# Mutations in a minibinder against a cyanobacterial MIP18 family-like protein

Target, a MIP18 family-like domain-containing protein from Cyanophyceae: MNNSLKTKEDVIALVQTKMNEVYDPCGLARGLSIGMVDMGLICSIDVEPVDNTWKVFLRIRFTSAGCEYFPYFEREIRERLEVYQQIESISLEWDKNMDWTPENLSEVAKSKLEEHNEKLLSAALQRQQLR

Starting binder, 94 residues: QKRLLQKLIIALNFFIRFLKNPGSKEGRMNYQFANIALYLLEKKVPDPEIKKMFKDIRKRAHKLKNAKEDSKEERESLIKQLRRVIKILEKKIQ

The target site comprised a helix running from Lys110 to Gln128, the Met98 to Glu103 segment, and patches around Cys26 and Ser64. Binder helix 1 lay against target Leu121 and Leu125, helix 2 crossed most of the site, and helix 3 reached target Ser64. All structures were computed, and each effect came from comparing modelled interfaces, not from measurement.

Each variant was made from the incumbent, the best design at that point. Mutated residues belong to the binder, and their contact partners to the target.

## Ala37 to His

After Ala37 to His, predicted affinity was lower. Alanine in helix 2 had only grazed target Asn117, whereas histidine packed against Leu113 and Asn117. Its bulk may have displaced its neighbours: despite gains elsewhere, binder Phe33 lost target Asn117, and binder Gln6 and Ile10 lost target Leu125.

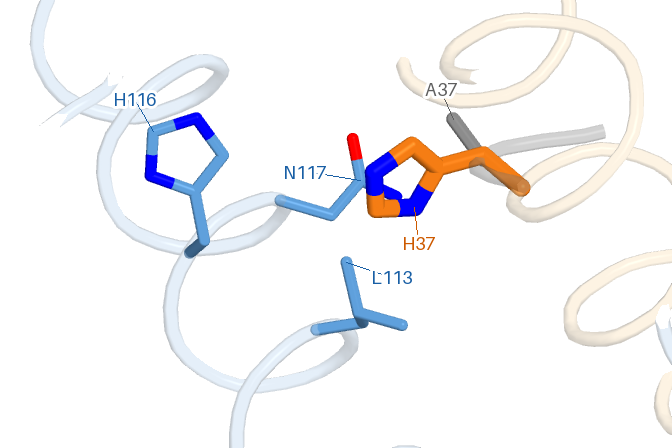
Ala37 to His, with the old side chain gray, the new one orange, and target Leu113, His116 and Asn117 blue. Dashes in these pictures mark polar contacts in a single prediction; the text goes by what most predictions agree on, which may be fewer bonds.

## Tyr39 to Leu

Tyr39 to Leu amounted to a large downgrade in predicted binding. The helix 2 tyrosine had rested on target Pro102 and Glu103, and the variant could not be placed reliably. Aromatic rings stack well on proline, an interaction leucine probably could not replace.

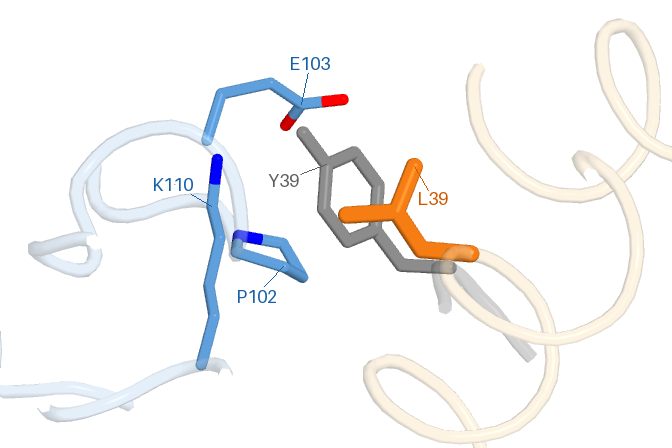
Tyr39 to Leu, with target Pro102, Glu103 and Lys110.

## Ile10 to Lys, Gln32 to Glu, Leu40 to Val and Arg58 to Leu

These four mutations yielded a binder predicted to grip far less firmly than the incumbent. Its pose was uncertain. Charges replaced Ile10, which had packed among target leucines, and Gln32, which had hydrogen-bonded to Thr63. Valine shortened a side chain touching Leu113, while Arg58 had no stable partner. No single cause was isolated.

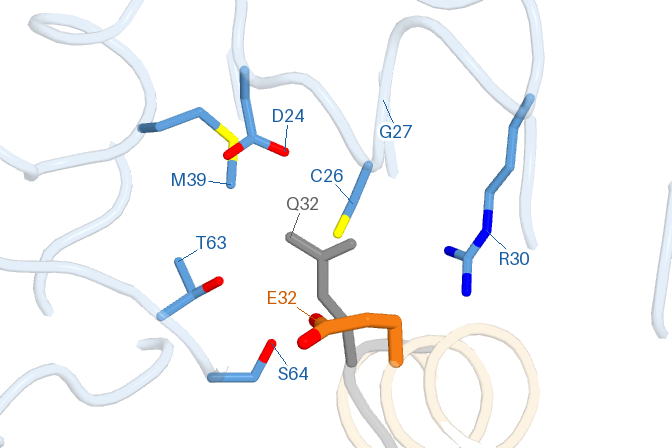
Gln32 to Glu, laid onto the earlier design's pose, with target Asp24, Cys26 and Thr63.

## Tyr39 to Trp

After Tyr39 to Trp, computed affinity was much lower. Tryptophan retained target Pro102 and Glu103 and also reached Lys110, so the contacts did not explain the drop.

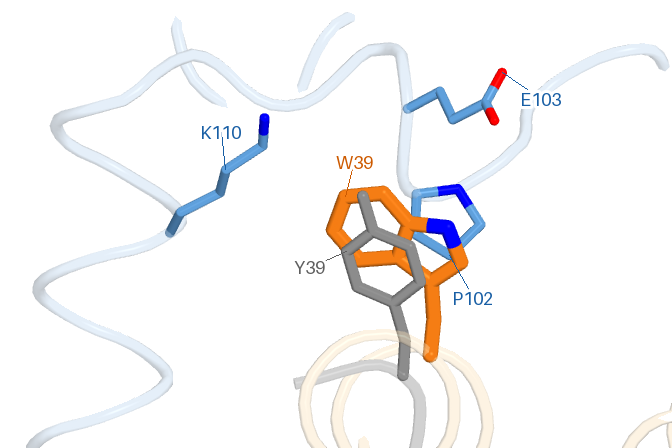
Tyr39 to Trp, with target Pro102, Glu103 and Lys110.

## Lys7 to Pro

Lys7 to Pro was a severe downgrade to modelled binding. Lysine had formed a salt bridge with target Glu118 and lain along Leu121 and Leu125. No dependable pose emerged with proline, which lacks that charge and reach and may have distorted helix 1.

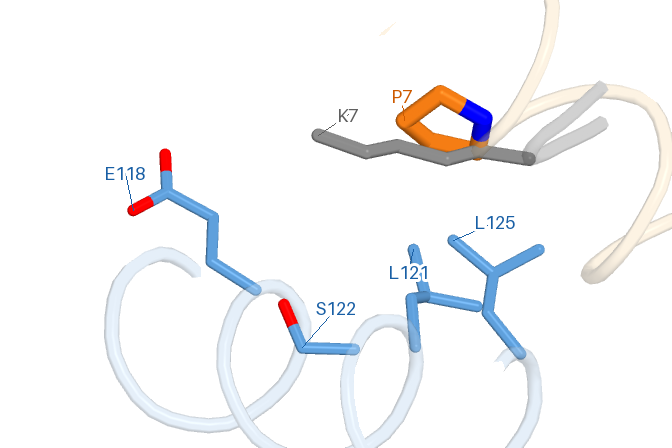
Lys7 to Pro, with target Glu118, Leu121 and Leu125.

## Phe33 to Asp

Phe33 to Asp gave a binder expected to hold the target far less firmly. The ring had packed against target Asn117, Leu120 and Leu121. Aspartate formed a salt bridge with Arg30 instead, apparently a poor exchange for covering hydrophobic surface.

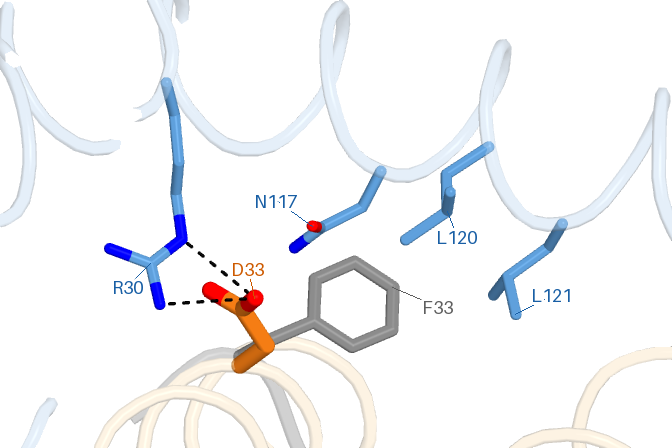
Phe33 to Asp, with target Arg30, Asn117, Leu120 and Leu121.

## Arg3 to Glu, Lys7 to Arg, Ile10 to Thr and Phe33 to Tyr

After these mutations, predicted affinity fell sharply, and the binding geometry was unresolved. Arg3 had been peripheral, but Lys7, Ile10 and Phe33 had all touched target Leu121. Disturbing that cluster together, partly with more polar side chains, plausibly caused the loss.

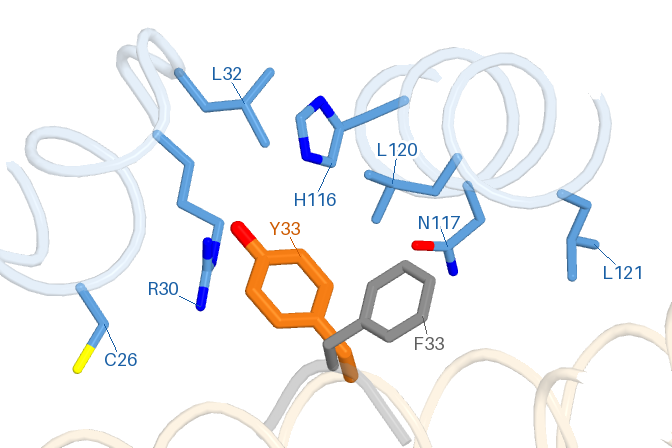
Phe33 to Tyr, with target Arg30, Asn117, Leu120 and Leu121.

## Asn30 to Asp, Phe33 to Tyr, Leu40 to Met and Asn66 to Ser

This combination represented a large downgrade in computed binding. Asp30 gained a salt bridge with target Arg30, Met40 kept leucine's partners, and Ser66 made no lasting contact. Tyr33 hydrogen-bonded to Asn117 but left Leu121, while binder Gln6 and Ile10 lost target Leu125. Poorer leucine coverage may have outweighed the new polar contacts.

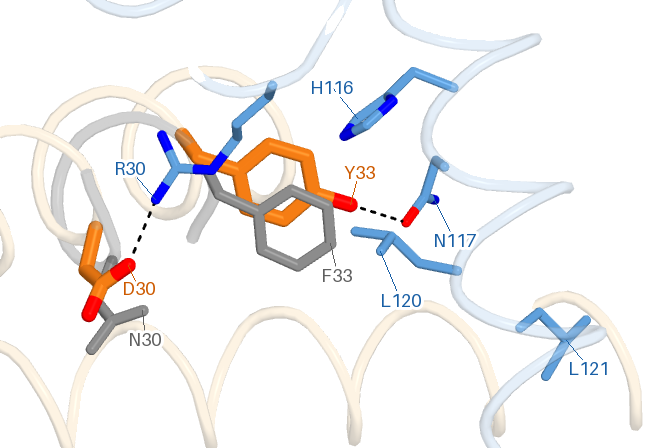
Phe33 to Tyr and Asn30 to Asp, with target Arg30, His116, Asn117, Leu120 and Leu121.

## Leu40 to Phe

Leu40 to Phe yielded a binder predicted to grip more firmly, and it became the incumbent. The helix 2 ring met the same target residues as leucine, Lys110, Leu113 and Glu114, perhaps fitting their aliphatic portions better. Elsewhere, binder Tyr39 reached target Lys110 and binder Lys65 bonded to the target Met98 backbone. Binder Met29 traded a hydrogen bond to Arg30 for packing against Cys26.

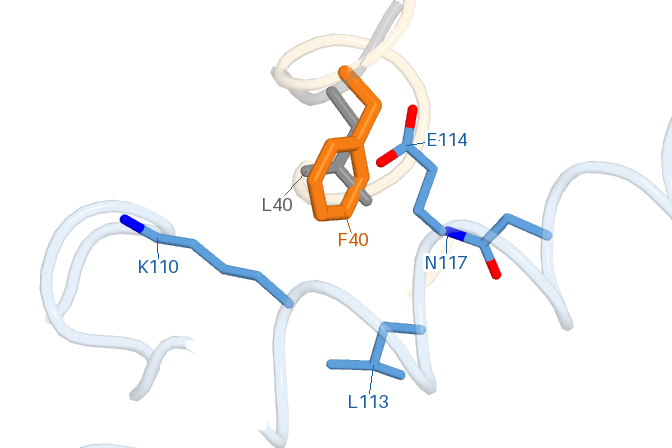
Leu40 to Phe, with target Lys110, Leu113 and Glu114.

## Ala11 to Ile, Met29 to Ile, Tyr39 to Trp and Lys65 to Ala

After these mutations, modelled affinity was higher, and all four were carried forward. Ile11 packed against target Leu121, which alanine had only brushed, and Ile29 added Arg30 to its contacts with Cys26 and Ala29. Trp39 kept tyrosine's partners. Binder Ala65 gave up lysine's hydrogen bonds to the Met98 and Trp100 backbone, but binder His62 now bonded to Met98.

Added hydrophobic packing may have helped, although no mutation could be credited alone. Trp39 had been strongly unfavorable in the starting design, so its cost was either context-dependent or offset here.

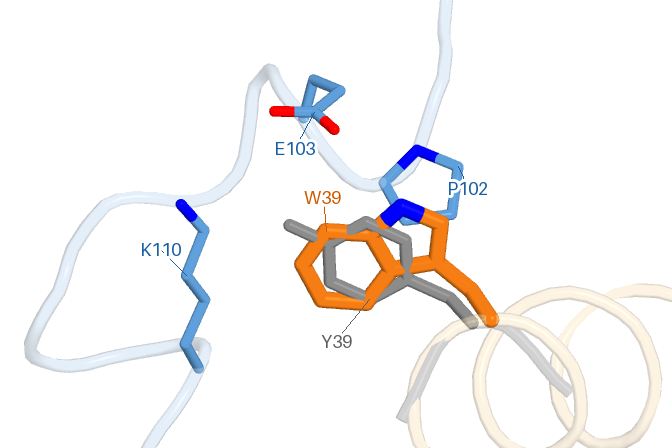
Tyr39 to Trp, with target Pro102, Glu103 and Lys110.

## Gln32 to Ile

Gln32 to Ile was a major downgrade to predicted binding. From helix 2, glutamine had hydrogen-bonded to target Asp24 and Thr63. Isoleucine merely rested against Thr63 and Ser64, probably leaving polar groups covered but unpaired.

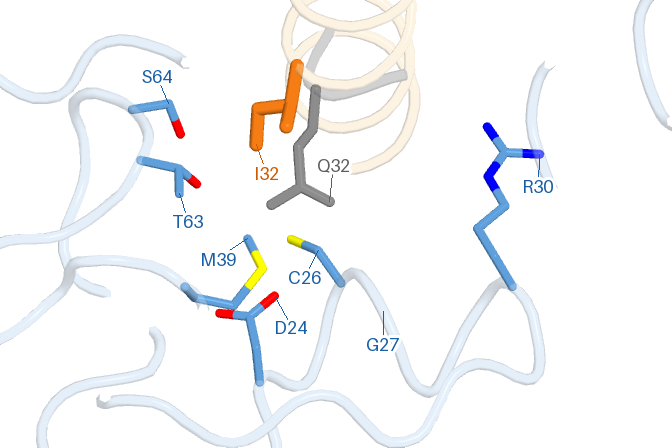
Gln32 to Ile, with target Asp24, Cys26, Thr63 and Ser64.

## Ala65 to Pro

Ala65 to Pro produced a binder with a weaker expected grip. Proline packed against the target's own Ala65, previously a marginal contact, but binder Asn66 lost its hydrogen bond to that residue's backbone. The rigid ring may have misaligned this part of helix 3.

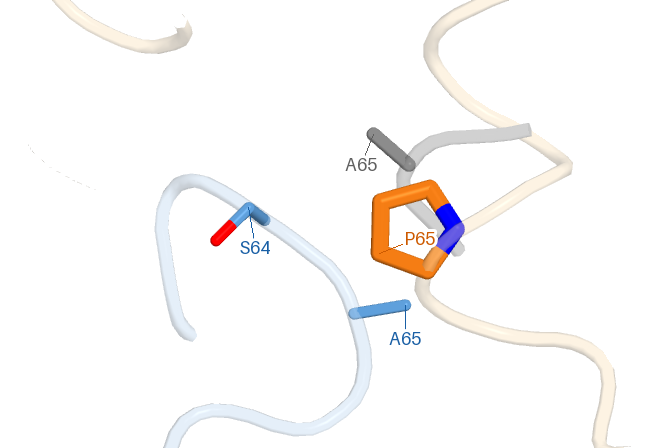
Binder Ala65 to Pro, with target Ser64 and Ala65.

## Gln6 to Thr, Ile10 to Tyr, Tyr31 to Asn and Ala37 to Leu

After this set of mutations, computed affinity was far lower, and no trustworthy pose remained. Gln6 and Tyr31, which had touched target Leu125 and Ser64 respectively, became smaller, while positions 10 and 37 grew against the target helix. Lost packing and crowding were both possible causes.

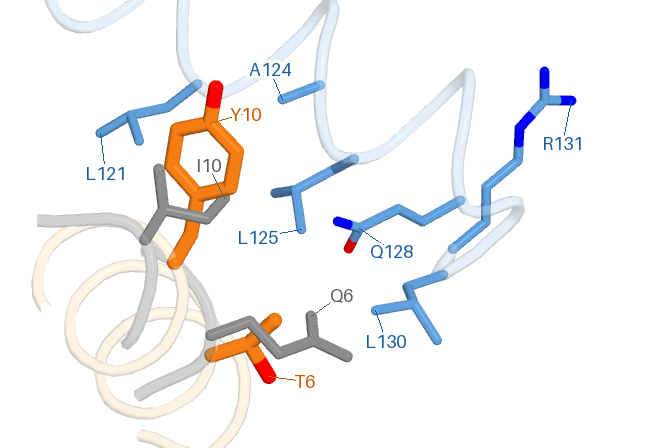
Ile10 to Tyr and Gln6 to Thr, with target Leu121, Ala124, Leu125 and Gln128.

## Phe40 to His

Phe40 to His was roughly neutral for predicted binding, and the incumbent kept phenylalanine. Histidine retained target Glu114 but lost Lys110 and Leu113. A flat ring may therefore have mattered more here than the full set of contacts.

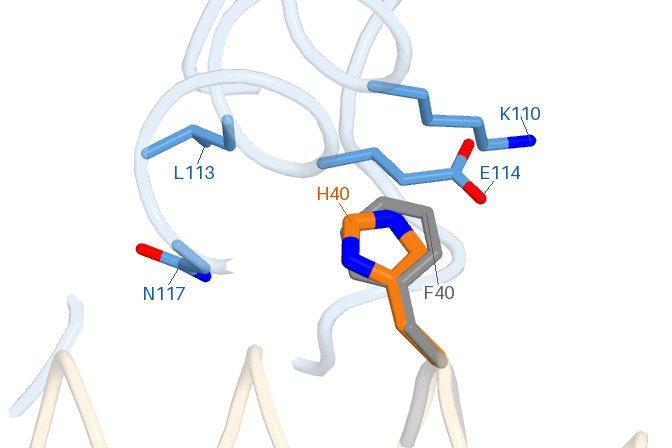
Phe40 to His, with target Lys110, Leu113 and Glu114.

## His62 to Arg

His62 to Arg yielded a binder modelled to grip more firmly, which became the incumbent. Histidine in helix 3 had bonded to the backbone of target Met98. Arginine kept that bond, added another to the Trp100 backbone and lay against Asp99. Its length and multiple donors probably suited the loop's carbonyls. Binder Ala65 and Asn66 also gained bonds to the backbone of target Ala65 and Met98, respectively.

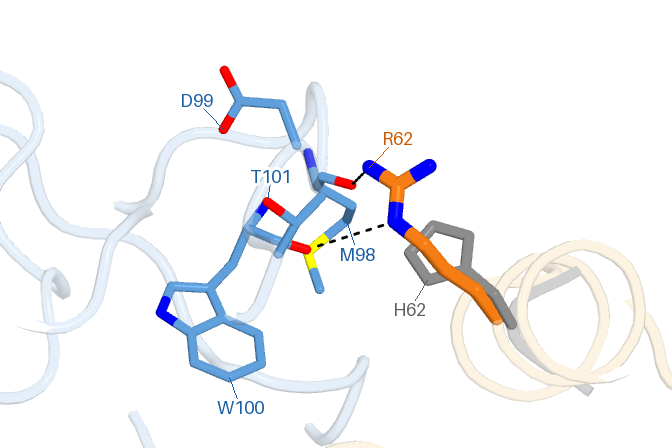
His62 to Arg, with target Met98, Asp99 and Trp100.

## Arg3 to Lys, Ile11 to Leu, Phe33 to Tyr and Leu41 to His

Together, these mutations were a steep downgrade in expected binding. Lys3 touched target Leu125, and Leu11 and His41 touched Leu121. Tyr33, however, left Leu120 and Leu121 to hydrogen-bond with Asp24 and the Gly27 backbone, and binder Arg28 lost its salt bridge to target Glu68. The hydroxyl may have drawn the ring away, although its effect was not isolated.

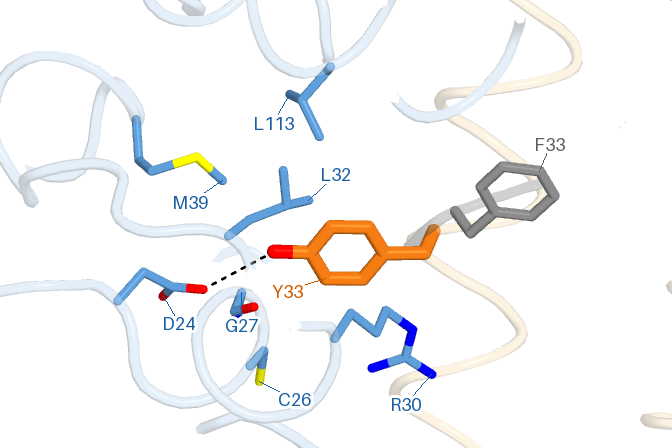
Phe33 to Tyr, with target Asp24, Cys26, Gly27, Arg30 and Leu113.

## Ile29 to Trp, Ile36 to Phe, Ala65 to Ser and Asn66 to Ser

After these mutations, predicted affinity was much lower. Trp29 exchanged target Ala29 for Leu120, and Phe36 left Trp100 while spreading onto Pro102, Leu105, Lys110 and Glu114. Ser65 preserved its backbone bond, but Ser66 lost asparagine's hydrogen bonds. Binder Gln32 and Phe33 also lost target Arg30, suggesting that the larger rings disturbed the seating of helix 2.

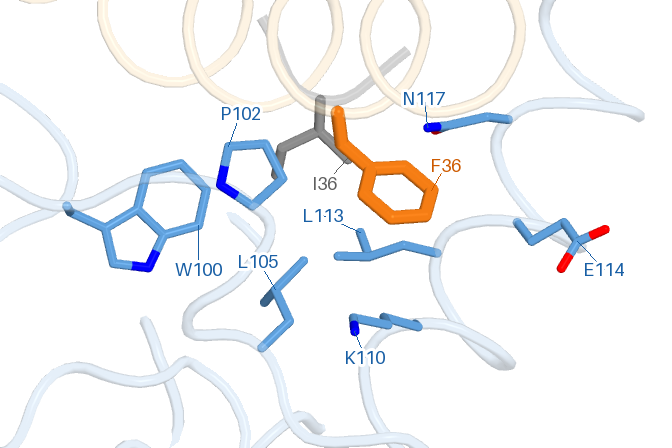
Ile36 to Phe, with target Trp100, Pro102, Leu105 and Leu113.

## Gln32 to Arg

Gln32 to Arg gave a binder with a far weaker computed grip. Glutamine had hydrogen-bonded to target Asp24, Arg30 and Thr63. Arginine formed a salt bridge with Asp24 and kept Thr63, but lost Arg30. This pocket of mixed charge seemed to prefer a compact amide that both donates and accepts hydrogen bonds.

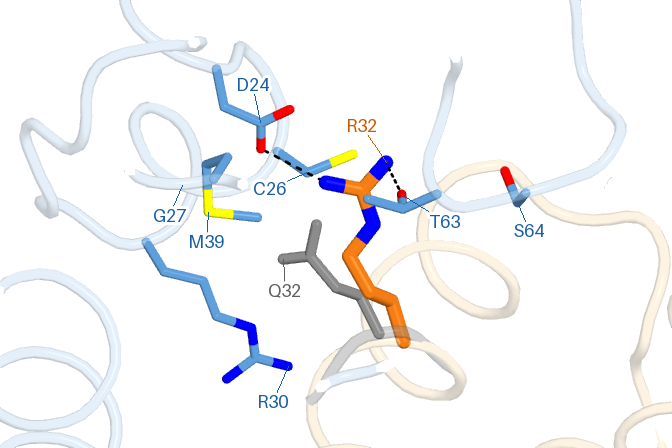
Gln32 to Arg, with target Asp24, Cys26, Arg30 and Thr63.

## Lys7 to Val, Arg28 to Asp, Tyr31 to Ser and Lys44 to Asn

This variant was a large downgrade to modelled binding, and its placement was uncertain. The mutations removed the salt-bridge partners of target Glu118 and Glu68, along with the ring against Ser64 and a lysine near Glu114. Losing positive charge beside these glutamates plausibly contributed, and Asp28 may have repelled Glu68.

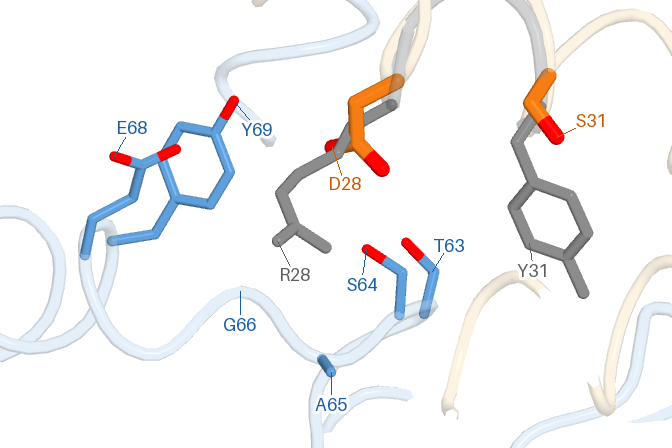
Arg28 to Asp and Tyr31 to Ser, with target Ser64, Ala65, Glu68 and Tyr69.

## The resulting design

Best design overall: QKRLLQKLIIILNFFIRFLKNPGSKEGRINYQFANIALWFLEKKVPDPEIKKMFKDIRKRARKLANAKEDSKEERESLIKQLRRVIKILEKKIQ

This design carried Ala11 to Ile, Met29 to Ile, Tyr39 to Trp, Leu40 to Phe, His62 to Arg and Lys65 to Ala. Its interface was modelled with confidence, and its predicted binding was far better than that of the starting design.

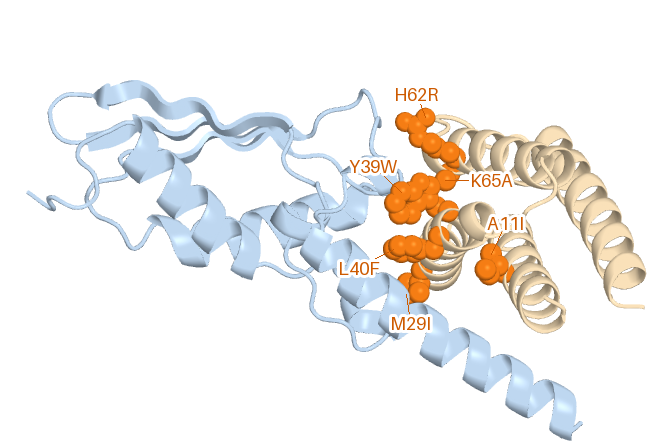
The final complex, with the target pale blue, the binder pale orange and side chains that differ from the start as orange spheres.

## What the target wants from a binder

Along the target helix, the predictions favored hydrophobic cover for Leu120, Leu121 and Leu125, supplied by binder Ile10, Ile11 and Phe33. They also favored a ring at binder position 40, where Phe and His performed similarly. The best design held isoleucine at 29 and 36 and an aromatic residue at 39 against target Pro102, although tryptophan there succeeded only alongside other mutations.

At the polar patches, the predictions favored binder Gln32 among target Asp24, Arg30 and Thr63, and binder Arg62 against the backbone of target Met98 and Trp100. Binder Asn66 added bonds to the target backbone, while binder Lys7 and Arg28 paired with target Glu118 and Glu68.

The predictions disfavored proline at binder positions 7 and 65, Ile or Arg at 32, Asp at 33 and Leu at 39. Both variants that enlarged Ala37 fared worse, as did every variant containing Tyr33, though it was never tested alone. New salt bridges did not rescue variants that gave up leucine packing or the hydrogen-bond network of Gln32.